User: One of the target's helices carries a phenylalanine at the binding site. What surrounds it, and how does the binder meet it?

The target, a nuclear transport factor 2 family protein from Bacteroidota: METQVKNQEVESFNEYTAIAEALQPYLDAARTGNGSGMRSVWFDHAHIVGSLDGNFINVDAQAFANFIDEVGGSPNVQARIVSIDYAGRAASARVEFLDWGGVRYTDFFVLYKQDGQWKISGKVYDSHDRN

The starting minibinder: MTPEEIIERLIELFASGTAVANQEESLRLNRELYAKSLPRAKTEEVKSELTYATSAIVRFFFIPEFGEPENKDELAAKIVEALQALRDARRRN

Expert: That is target F67, which forms a greasy patch with target L52, V59 and V71, bordered by acidic D53 and E70. Glycine-rich loops and target R130 lie further along. The binder lays its third helix across this surface. All structures and outcomes here are computed, and none is measured.

User: Binder L75, in the fourth helix, rests against target D53. What does L75M do?

Expert: It is predicted to impair binding, so the starting design stays. Methionine still touches target D53, while binder R31 stops packing on target E70 and binder Y52 reaches target V103. These shifts offer no clear explanation.

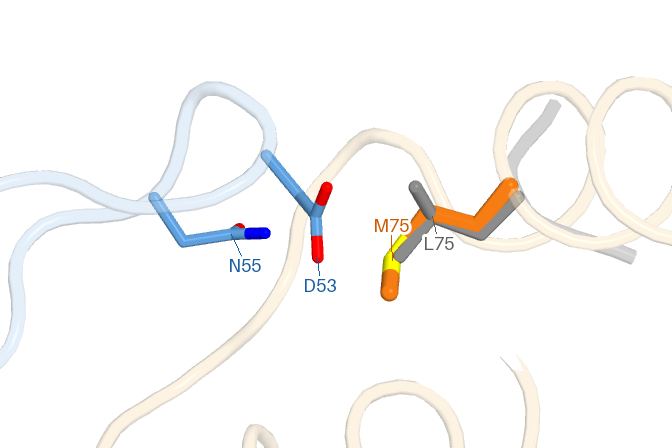
L75M near target D53 and N55, with the old side chain gray, the new one orange and target residues blue. The close-ups each come from a single predicted structure, whose polar contacts are dashed; a bond that most other predictions lack is treated as absent in the text.

User: What about S55D+R59V in the third helix? S55 hydrogen-bonds to the backbone of target G101, and R59 lies against target L52 and F67 while forming a salt bridge with D53.

Expert: The pair is predicted to impair binding severely, and no reliable pose emerges. Valine cannot make the salt bridge, and aspartate may be repelled by backbone oxygens, but either could be responsible.

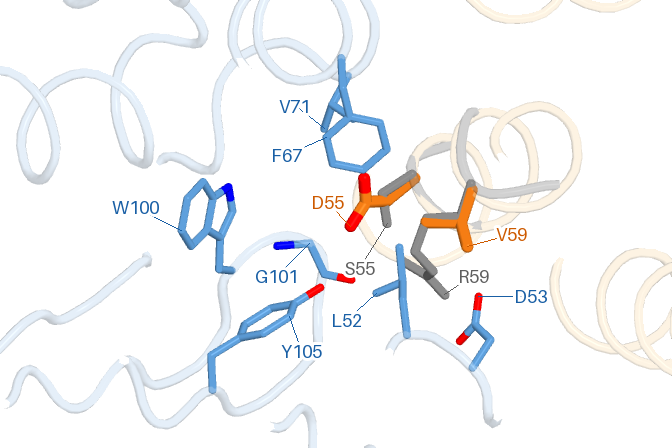
S55D+R59V overlaid on the earlier pose, near target L52, D53, F67 and G101.

User: T51, on the same helix, only grazes target G73, P75 and G101. How does T51V fare?

Expert: It is predicted to improve binding and becomes the best design so far. Valine settles against target G101, although binder S55 loses its hydrogen bond there. Exchanging a hydroxyl for a methyl probably suits this snug spot, since a covered hydroxyl is costly without a partner.

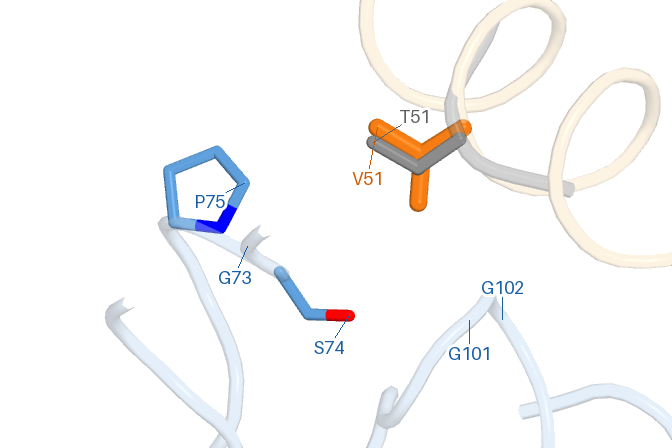
T51V among target G73, P75 and G101.

User: K47, a turn earlier, leans on target P75. And K47Q?

Expert: Predicted binding is essentially unchanged, and the replacement is not kept. Glutamine retains that contact and hydrogen-bonds to target N76, but binder E44 loses its own bond to that residue, so the two may cancel.

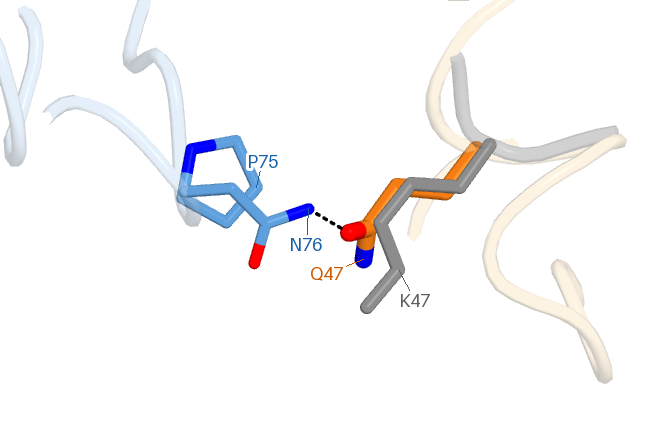
K47Q beside target P75 and N76.

User: Y52 lies against target G102 and R130. What happens with Y52R?

Expert: This is predicted to impair binding greatly, leaving no dependable pose. A flat aromatic ring can cover glycine and stack against arginine, whereas a second arginine probably brings charge repulsion.

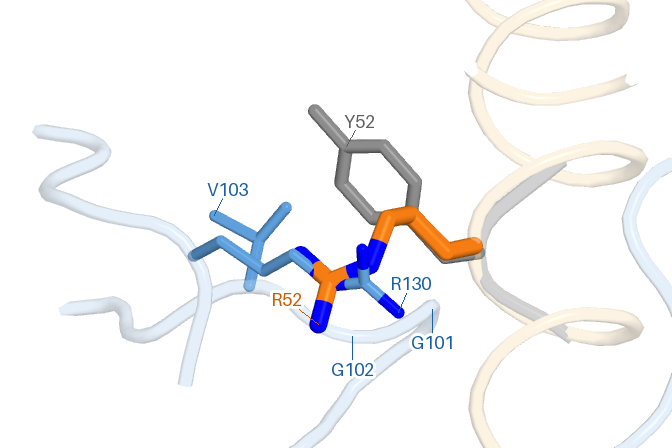
Y52R overlaid on the earlier pose, near target G102, V103 and R130.

User: V58 touches target F67, E70 and V71, while binder F66 just brushes target F56. What of V58A+F66Q?

Expert: Together they are predicted to improve binding, and both carry forward. Alanine touches only target V71, and glutamine has no lasting contact. Binder V51 now reaches target S74, and binder F62 reaches target I57. Less bulk may let the helix seat better, though neither replacement is tested alone.

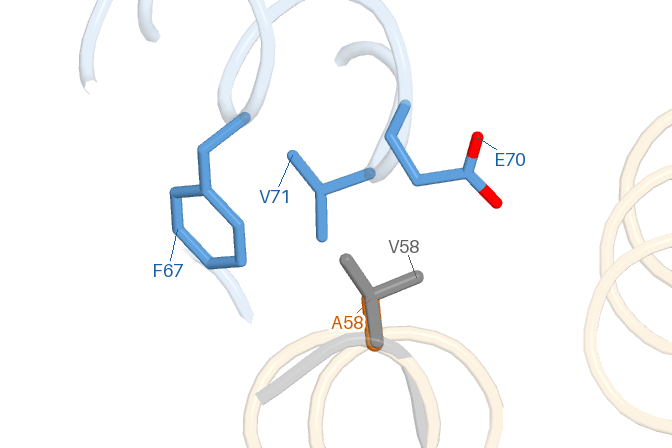
V58A facing target F67, E70 and V71.

User: With A58 now against target V71, what does A58E do?

Expert: The variant is predicted to impair binding drastically, and its placement becomes uncertain. Glutamate would likely crowd a charge between greasy side chains and next to acidic target E70.

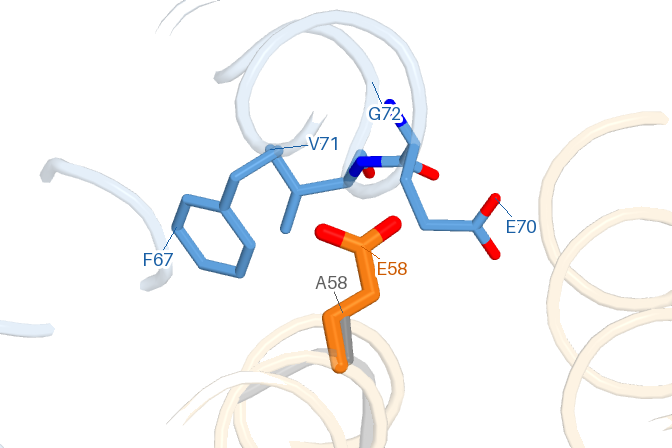
A58E overlaid on the earlier pose, near target F67, E70 and V71.

User: How about Y34R+V46I+K47Q+P64V? Y34, in the second helix, touches target G72 and bonds to the G73 backbone. K47 rests on target P75, and V46 and P64 have no steady partners.

Expert: This set is predicted to improve binding, making it the best design so far. R34 keeps those contacts and adds a hydrogen bond to the target V71 backbone. Q47 takes over from binder E44 at target N76, I46 and V64 stay uninvolved, and binder S55 regains its bond. Arginine plausibly suits the exposed carbonyls where the target helix ends, but the credit belongs to the group.

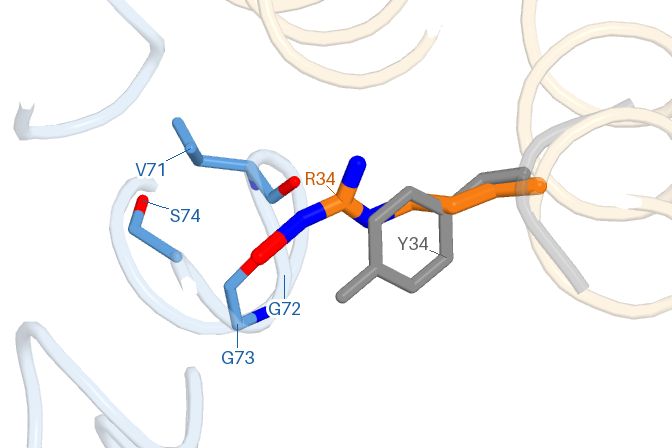
Y34R beside target V71, G72 and G73.

User: R34 now holds that backbone, and R59 still meets target L52, D53 and F67. What follows from R34P+R59L?

Expert: They are predicted to impair binding heavily. The binder shifts, P34 loses touch with the target, and L59 keeps target L52 and F67 without the salt bridge. Lost polar anchors could explain this, as could proline distorting the second helix.

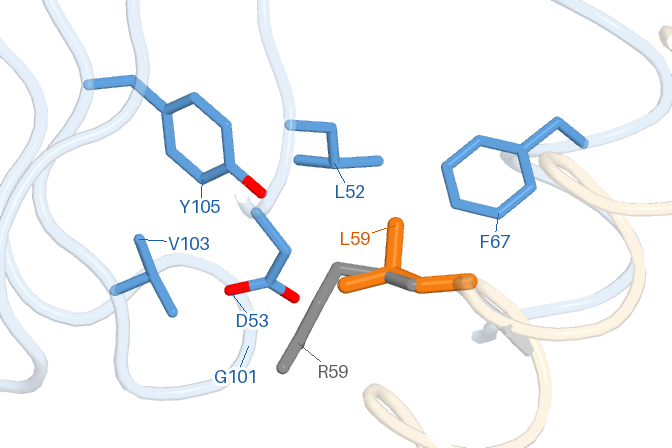
R59L near target L52, D53 and F67.

User: V64 makes no steady contact, and P69, in a loop, skims target N55. What about V64L+P69A?

Expert: Binding is predicted to stay about level, so neither is adopted. L64 remains off the target and A69 still skims target N55, suggesting both positions are peripheral.

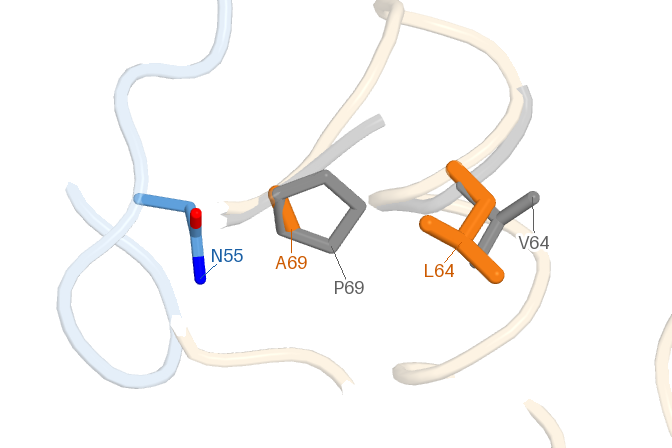
V64L+P69A, with target N55.

User: Consider L27E+E49A+F62K+L75Y. L27 touches target E70, E49 pairs with target R130, F62 nestles among target L52, I57, V59 and F67, and L75 meets target D53.

Expert: The combination is predicted to impair binding sharply, with no trustworthy pose. It puts acid beside acid, removes a salt bridge and brings charge into the greasy patch. Any of these, or the bulkier tyrosine, might contribute.

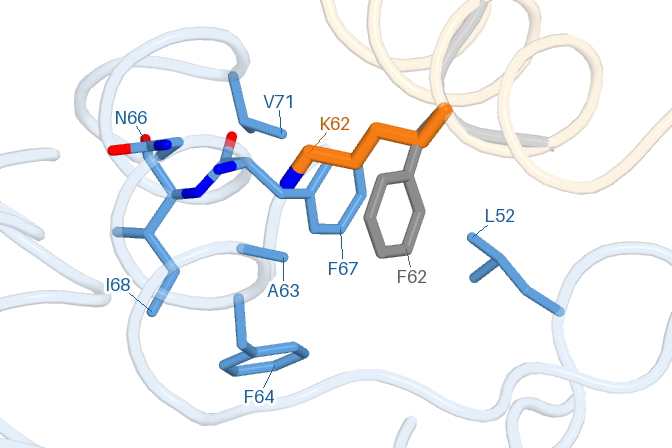
F62K overlaid on the earlier pose, near target L52, A63 and F67.

User: And F62D alone, replacing the ring in that same patch?

Expert: That is predicted to impair binding profoundly, again without a settled pose. Short, charged aspartate probably cannot fill the space or repay the cost of shedding water there.

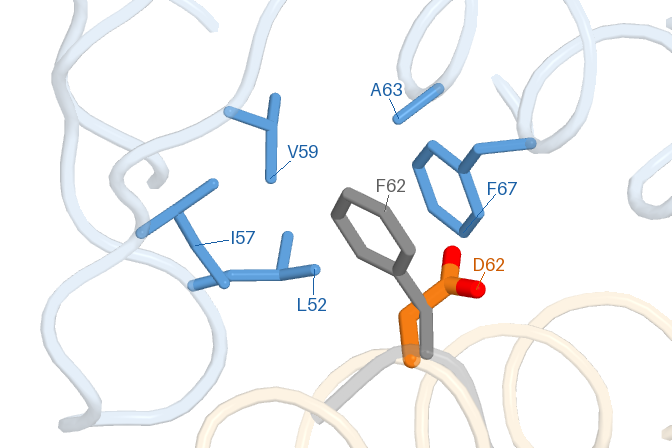
F62D overlaid on the earlier pose, among target L52, I57, V59 and F67.

User: S55 touches target G101 and bonds to its backbone. What does S55A do?

Expert: No real change in binding is predicted, and serine stays. Alanine still fits against target G101, and binder S48 gains a hydrogen bond to target R130. Small size may matter more here than the hydroxyl.

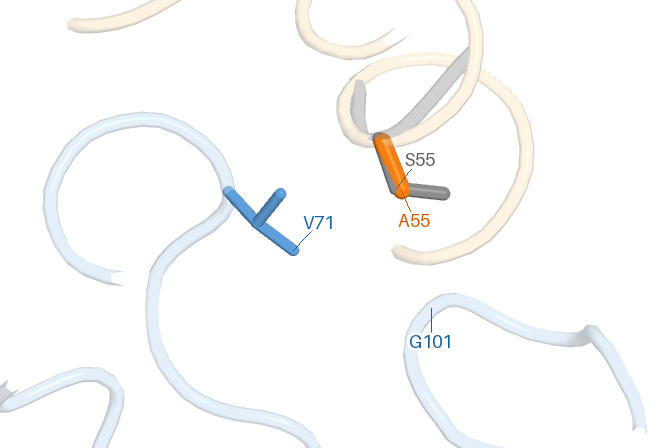
S55A near target V71 and G101.

User: Q47 contacts target P75 and N76, while N71, in a loop, hydrogen-bonds to target N55 and the D53 backbone. What about Q47M+N71H?

Expert: Predicted binding holds roughly steady, and the pair is set aside. Methionine keeps only target P75, and histidine finds no regular partner. New bonds from binder E44, S48 and E70 to target N76, R130 and N55, respectively, may compensate.

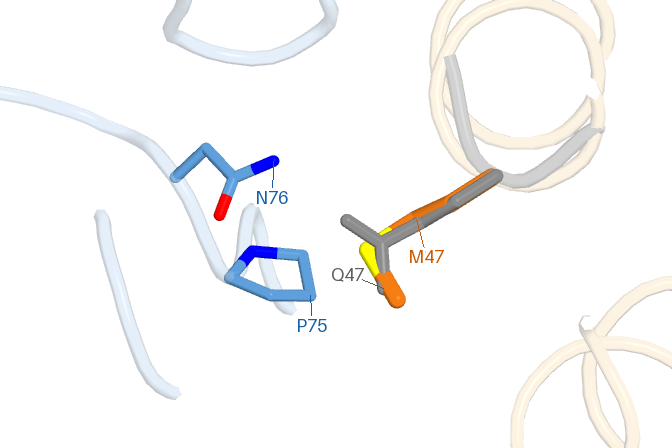
Q47M beside target P75 and N76.

User: L75 still rests on target D53. How does L75N compare?

Expert: It is predicted to leave binding much the same, so leucine remains. Asparagine hydrogen-bonds to the target D53 backbone, while binder S55 loses its bond to target G101, perhaps an even trade.

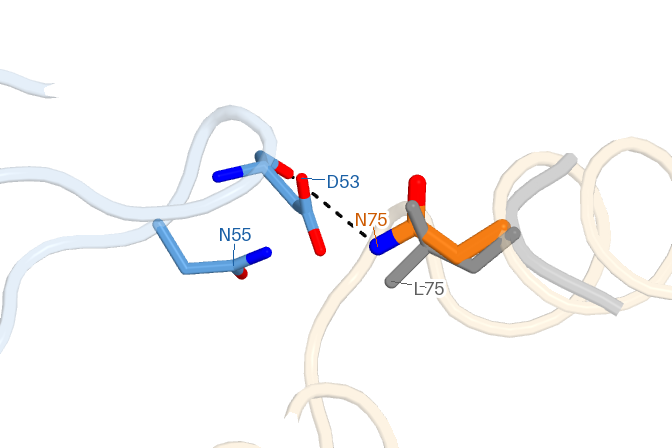
L75N near target D53 and N55.

User: What about R31H+R34Q+Y52W+Q66G? R31 forms a salt bridge with target E70, R34 holds target V71 through G73, Y52 covers target G102 and R130, and Q66 grazes target I57 through V59.

Expert: The predicted effect on binding is negligible, and none is retained. H31 and G66 lack stable contacts, Q34 bonds to the backbone of target E70 and V71, and W52 covers what tyrosine did. Keeping an aromatic ring and a hydrogen-bond donor may preserve the fit, though gains could mask losses.

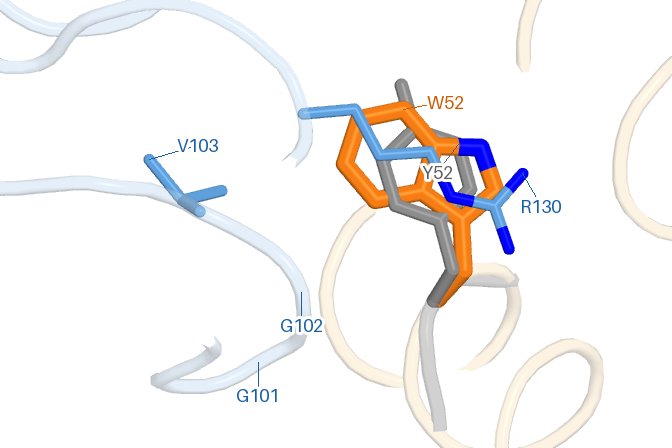
Y52W near target G102, V103 and R130.

User: And Q47M+S48P+A58S+F62M? Q47 meets target P75 and N76, S48 brushes target R130, A58 touches target E70 and V71, and F62 fills the greasy patch.

Expert: This variant is predicted to impair binding substantially. M47 and P48 make no lasting contact, S58 keeps only target V71, and M62 no longer reaches target V59. Binder E49 also loses its salt bridge. Proline may disturb the third helix, or the patch may be filled less well, but the causes cannot be separated.

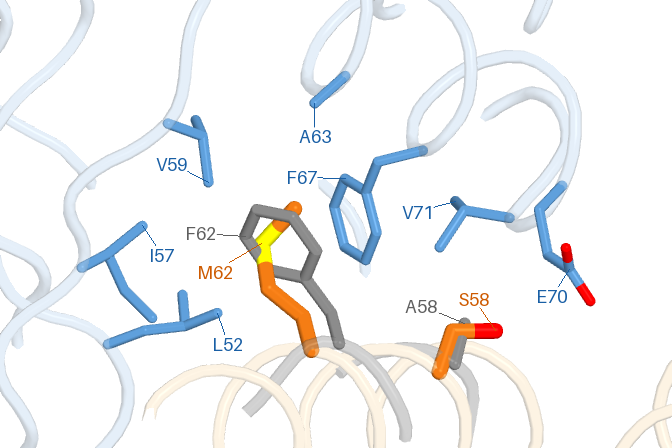
A58S+F62M near target L52, I57, F67 and V71.

User: Q47 rests on target P75 and bonds to N76. What does Q47V do?

Expert: Binding is predicted to be practically unaffected, and glutamine stays. Valine hardly reaches either residue, but binder E44 resumes bonding to target N76, which probably helps make this position tolerant.

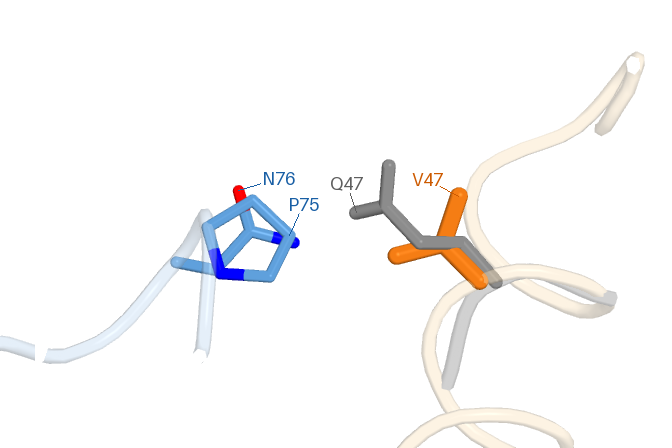
Q47V beside target P75 and N76.

User: Which design is best overall, and what does this target want?

Expert: The best carries Y34R+V46I+K47Q+T51V+V58A+P64V+F66Q. It has a confidently modelled interface and is predicted to improve binding greatly over the start.

Its sequence: MTPEEIIERLIELFASGTAVANQEESLRLNRELRAKSLPRAKTEEIQSELVYATSAIARFFFIVEQGEPENKDELAAKIVEALQALRDARRRN

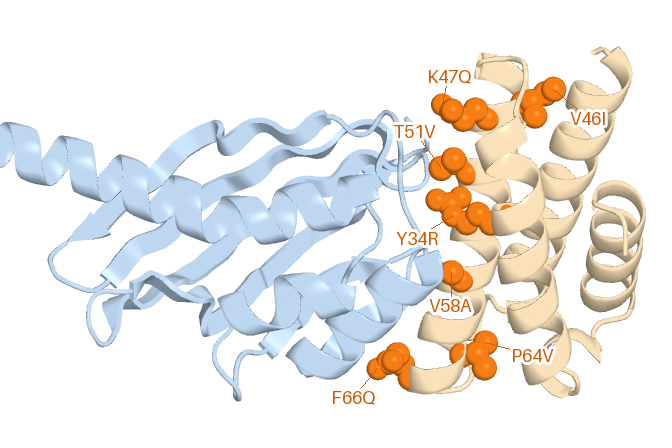
The whole final complex, with the target pale blue, the binder pale orange and side chains that differ from the start as orange spheres.

The predictions favor an interface carried by the binder's third helix. They prefer phenylalanine at 62 in the patch around target F67, and an aromatic ring at 52 against target G102 and R130. Close-fitting positions suit small, uncharged side chains: valine at 51, serine or alanine at 55, and probably alanine at 58.

Arginine at 59, paired with target D53, and a backbone hydrogen-bond donor at 34 look worth keeping, although both are changed only in combinations. Binder positions 47, 64, 69 and 71 appear more forgiving. The predictions argue against acidic residues at 58 or 62, arginine at 52, methionine at 75 and, less certainly, new prolines in the contacting helices.